The target is a protein from the Bacillaceae annotated as an ABC transporter, and the sequence used here may be a single domain of it. Its site is a largely helical surface with a few loop residues, where charged, polar and hydrophobic side chains lie close together. The binder is an antibody Fv of 230 residues.

Target sequence: MKPLHEVFHNWQEKLDQDEWYFGHFFEEITTSMTSEEAFQYIPVVIQELVKLRNGFLIGEMVDFLHAVYEVANTTEIHPVLIQEKENLEGIIRKFWDEYSQQAFSEFKKSLRWK

Starting heavy and light chains: VH: QVQLVQSGAEVKKPGASVKVSCKASGYTFTDYLIEWVRQAPRQGLEWMGEIDPNFGYTRLNQKFKDRVTMTRDTSTSTVYMELSSLRSEDTAVYYCAREQGPVYFGYWGQGTLVTVSS VL: DIVMTQTPLSLSVTPGQPASISCRSSQSRLDDDILIVVYWYLHKPGQPPQLLIYETSNRFSGVPDRFSGSGSGTDFTLKISRVEAEDVGVYYCMQFYNQIATFGGGTKVEIK

Residues are numbered sequentially along each chain, not by an antibody scheme. All structures and changes in binding described here are computed predictions, with no laboratory measurement behind them.

In the starting model, the light chain gathers around target R93, which forms a salt bridge with light E55, while heavy E35 and E50 pair with target K94. Each candidate makes one change to the reference, meaning the best design so far, and is compared with it. The starting design is the first reference.

The first candidate is light Y97W, in CDR-L3, where the tyrosine lies against target R93 and W96. The predicted consequence for complex formation is essentially nil, and the reference stands. Tryptophan touches the same residues, which suggests that there is room for a larger ring but little to gain from it.

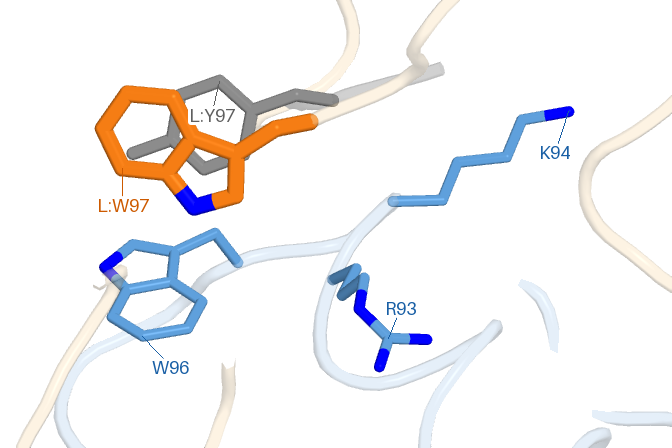
Light Y97W beside target R93, K94 and W96, with the old side chain in gray, the new one in orange and the target's residues in blue. Throughout, dashed lines are the polar contacts of just the one model drawn; the description keeps to bonds found in a majority of the models.

Next door, light N98P replaces an asparagine whose main chain is hydrogen-bonded to the main chain of target R93. The change makes predicted binding weaker and is not kept. The model cannot place this variant on the target with confidence. Proline has no amide hydrogen and restricts backbone angles, and either property could upset a pairing between main chains.

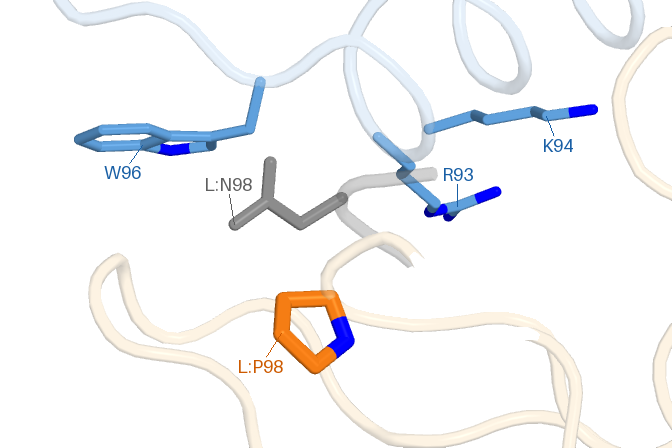
Light N98P, shown with target R93, K94 and W96.

Heavy P102W alters CDR-H3, where the proline rests on target I91 and its backbone forms a hydrogen bond with target K94. The computation gives much weaker binding, so the proline stays. No reliable arrangement of the complex emerges. Tryptophan may be too bulky for this spot, or the loop may depend on proline to hold its shape.

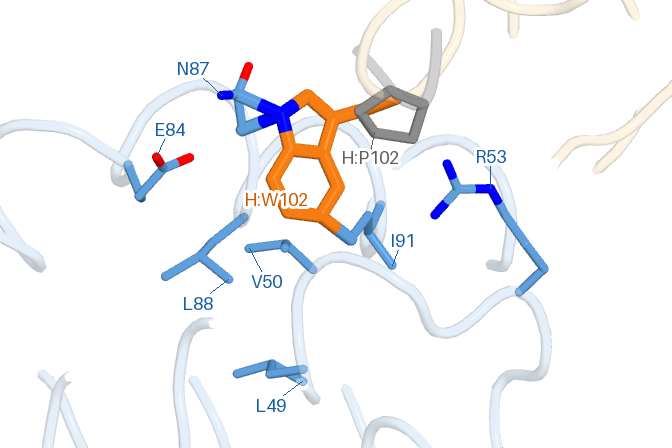
Heavy P102W among target L49, V50, R53, E84, N87, L88 and I91.

Light F96A reduces to a methyl group the CDR-L3 side chain that leans on target K94. This variant is predicted to bind worse and is dropped. Its placement is too uncertain for new contacts to be read. Lysine carries its charge at the end of a hydrocarbon stem, and alanine is probably too small to cover that stem as a ring can.

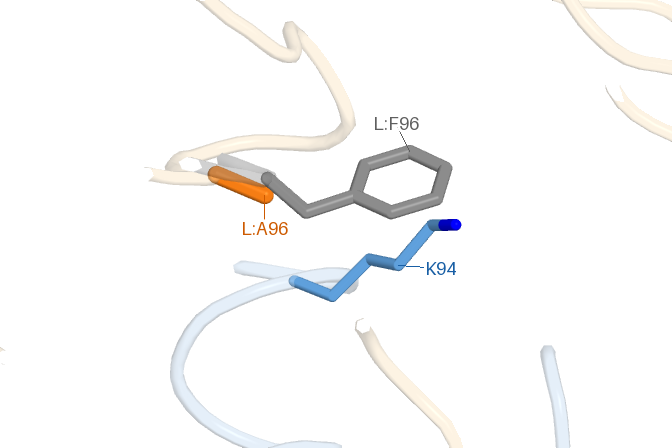
Light F96A next to target K94.

Light F96L puts a branched aliphatic side chain in place of the same ring against target K94. In the prediction, it performs worse than the reference, and phenylalanine is retained. Again the complex is poorly defined. Taken with the alanine result, this suggests that hydrophobicity alone is insufficient, and that the ring's size or flat aromatic face matters.

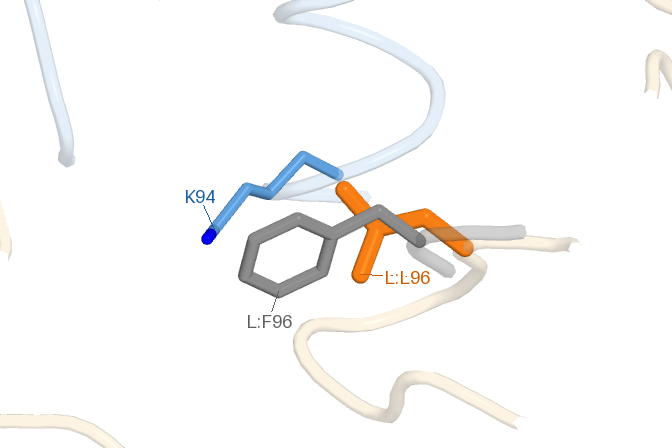
Light F96L next to target K94.

In CDR-L1, light I34G removes a side chain that nestles against target I92 and R93. The expected effect on complex formation is a loss, leaving the reference as it is. The variant has no dependable fit to inspect. Glycine gives up a nonpolar surface and frees the backbone, and both effects may contribute.

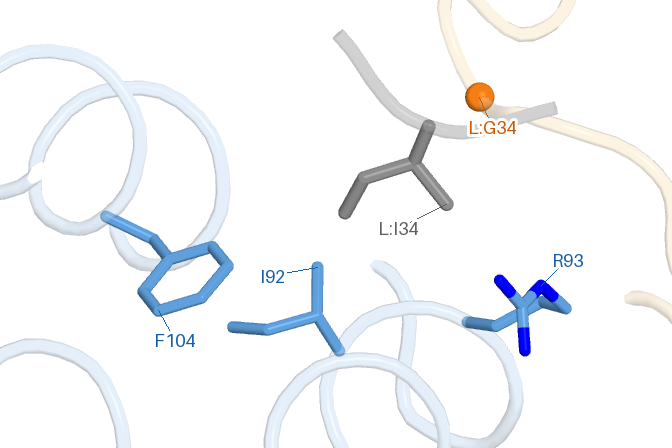
Light I34G, laid onto the earlier design's pose, with target I92, R93 and F104.

Light Y97G returns to the tyrosine beside target R93 and W96 and deletes its side chain. This makes modelled binding weaker, and the candidate is set aside. Where the Fv would sit is unclear. Since tryptophan is tolerated here and glycine is not, the position appears to need a substantial surface to lay against the target.

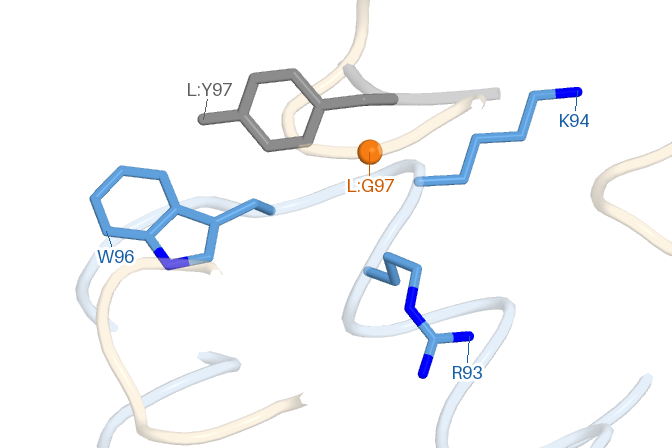
Light Y97G, shown with target R93, K94 and W96.

Light Y97F takes only the hydroxyl from that tyrosine, leaving the ring that meets target R93 and W96. Computed binding is tighter, and this candidate becomes the reference. Phenylalanine has the same partners, so the contacts alone do not explain the gain. One reading fits all the variants: a ring is useful, and a wholly nonpolar one avoids the cost of partly burying the polar group of tyrosine or tryptophan.

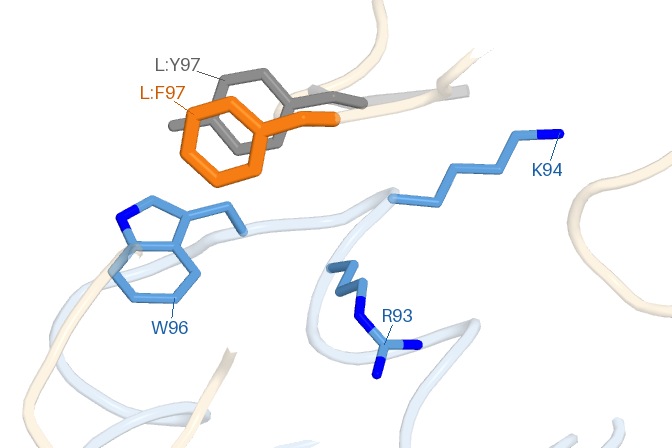
Light Y97F, shown with target R93, K94 and W96.

With light F97 in place, heavy L33G strips away the CDR-H1 side chain that touches target R53. The variant is expected to bind worse and goes no further. The model does not settle on a trustworthy complex. Leucine may supply packing for the arginine, support the neighbouring heavy-chain loops, or do both.

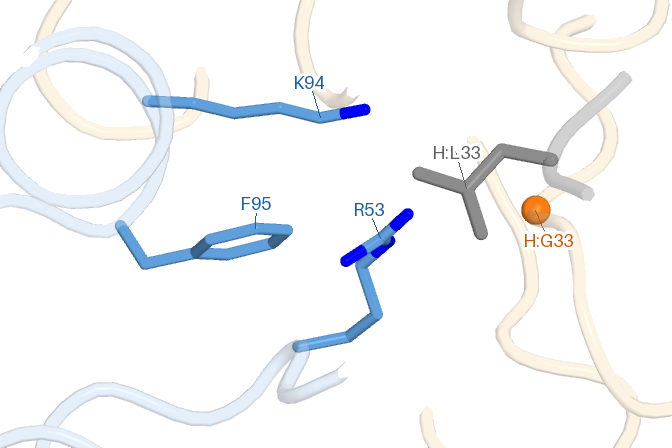
Heavy L33G near target R53, K94 and F95.

Light L30Y introduces a ring into CDR-L1, where the leucine of the current reference contacts target R93 and W96. Its predicted binding is on par with the reference, so leucine remains. Tyrosine reaches the same residues, and aromatic character seems to add nothing to what an aliphatic side chain already provides here.

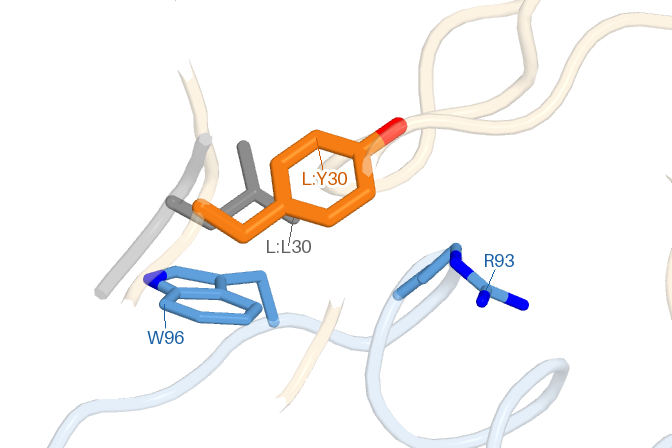
Light L30Y beside target R93 and W96.

Heavy E50Q exchanges an acid for an amide in CDR-H2, at a glutamate that forms a salt bridge with target K94. The predicted consequence for complex formation is a large loss, and the glutamate is kept. No binding geometry can be assigned with confidence. Because glutamine is nearly the same size and can still form hydrogen bonds, the missing negative charge is the likely cause.

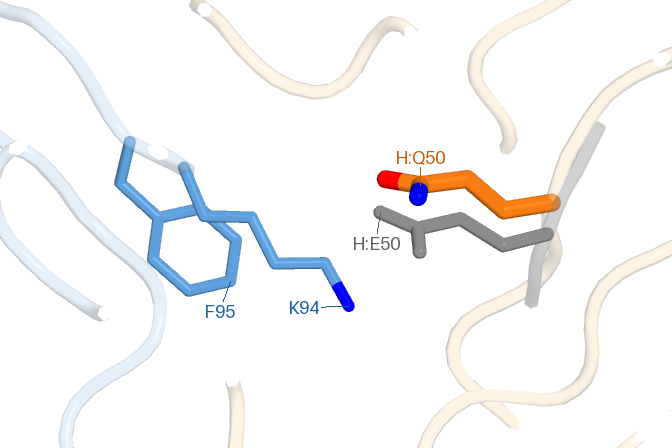
Heavy E50Q near target K94 and F95.

Light L35P changes a CDR-L1 residue that meets target R93 through a backbone hydrogen bond. It makes predicted binding stronger and joins light Y97F in the reference. The hydrogen bond persists, as is possible when the carbonyl serves as acceptor, while light L30 loses its contact with target R93. No added contact accounts for the gain. Proline may instead hold the loop in a shape suited to the site.

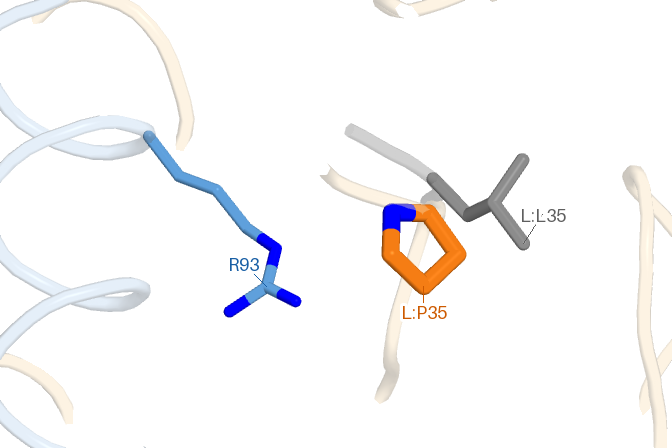
Light L35P beside target R93.

Heavy G101L adds a side chain to CDR-H3 at a glycine that only grazes target N87. Computed binding is much tighter, and the change is carried into the reference. Leucine settles against target V50, N87 and I91. Its neighbours also adjust: heavy E99 moves its salt bridge from target R53 to K94, and heavy P102 leaves target N87 and I91 for E86. Covering the hydrophobic V50 and I91 plausibly drives the gain, although that effect cannot be separated from the rearrangement around it.

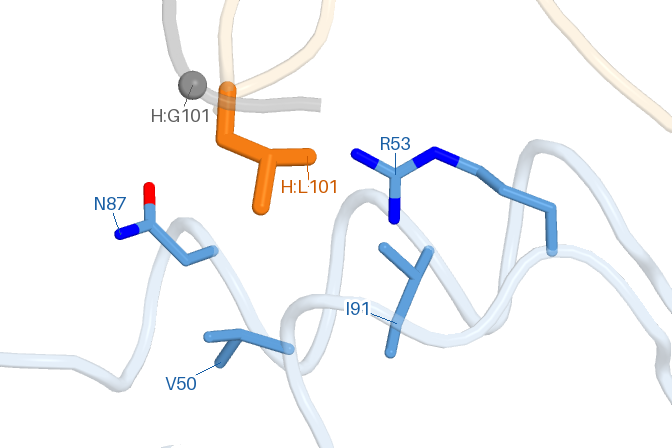
Heavy G101L among target V50, R53, N87 and I91.

Light V37P places proline at a CDR-L1 position where valine presses against target R93. This variant is predicted to bind far worse and is dropped. Proline still touches R93, while light I34 gains a contact with target E89 and light L30 loses its contact with target W96. These modest shifts do not readily explain so large a loss. The backbone here may be unable to accept proline without strain.

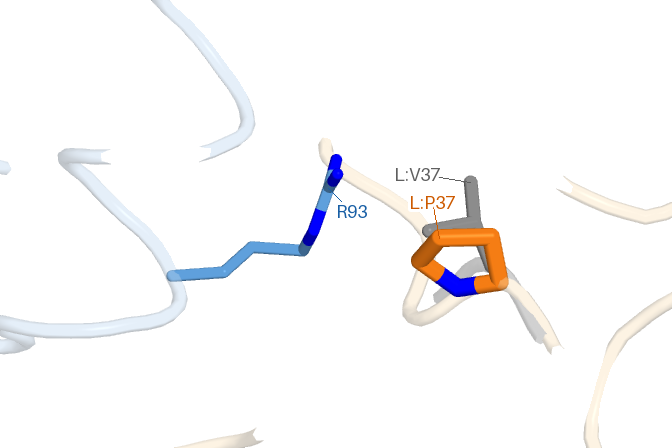
Light V37P beside target R93.

The best design of the series therefore carries light Y97F + light L35P + heavy G101L. Its predicted binding is far better than that of the start, and its interface is modelled with confidence.

Final heavy and light chains: VH: QVQLVQSGAEVKKPGASVKVSCKASGYTFTDYLIEWVRQAPRQGLEWMGEIDPNFGYTRLNQKFKDRVTMTRDTSTSTVYMELSSLRSEDTAVYYCAREQLPVYFGYWGQGTLVTVSS VL: DIVMTQTPLSLSVTPGQPASISCRSSQSRLDDDIPIVVYWYLHKPGQPPQLLIYETSNRFSGVPDRFSGSGSGTDFTLKISRVEAEDVGVYYCMQFFNQIATFGGGTKVEIK

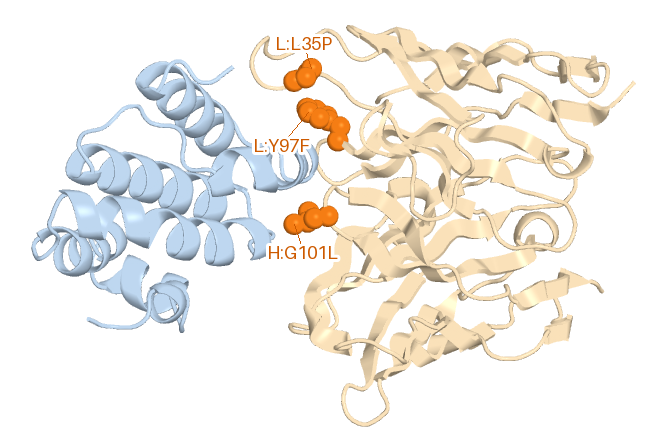
The whole final complex, with the target in pale blue, the binder in pale orange and the side chains that differ from the start as orange spheres.

The predictions favor a binder that meets both the charge and the hydrocarbon portion of target K94 and R93. For K94, that means acidic side chains at heavy 35, 50 and 99, of which only E50 is tested directly, and phenylalanine at light 96. For R93, it means a salt bridge from light E55, nonpolar packing from light I34 and V37, and backbone hydrogen bonds from light 35 and 98. Light 97 lies against target R93 and W96 and does best with phenylalanine, whereas light 30 accepts leucine or tyrosine. The patch at target V50 and I91 favors a hydrophobic side chain, here leucine, at heavy 101.

The same predictions argue against neutralizing heavy E50, replacing the ring of light F96 with alanine or leucine, and cutting light 34, light 97 or heavy 33 back to glycine, although heavy L33 is no longer among the contacts of the final model. Proline has to be judged position by position: it is favored at light 35, preferred to tryptophan at heavy 102, and best avoided at light 37 and 98.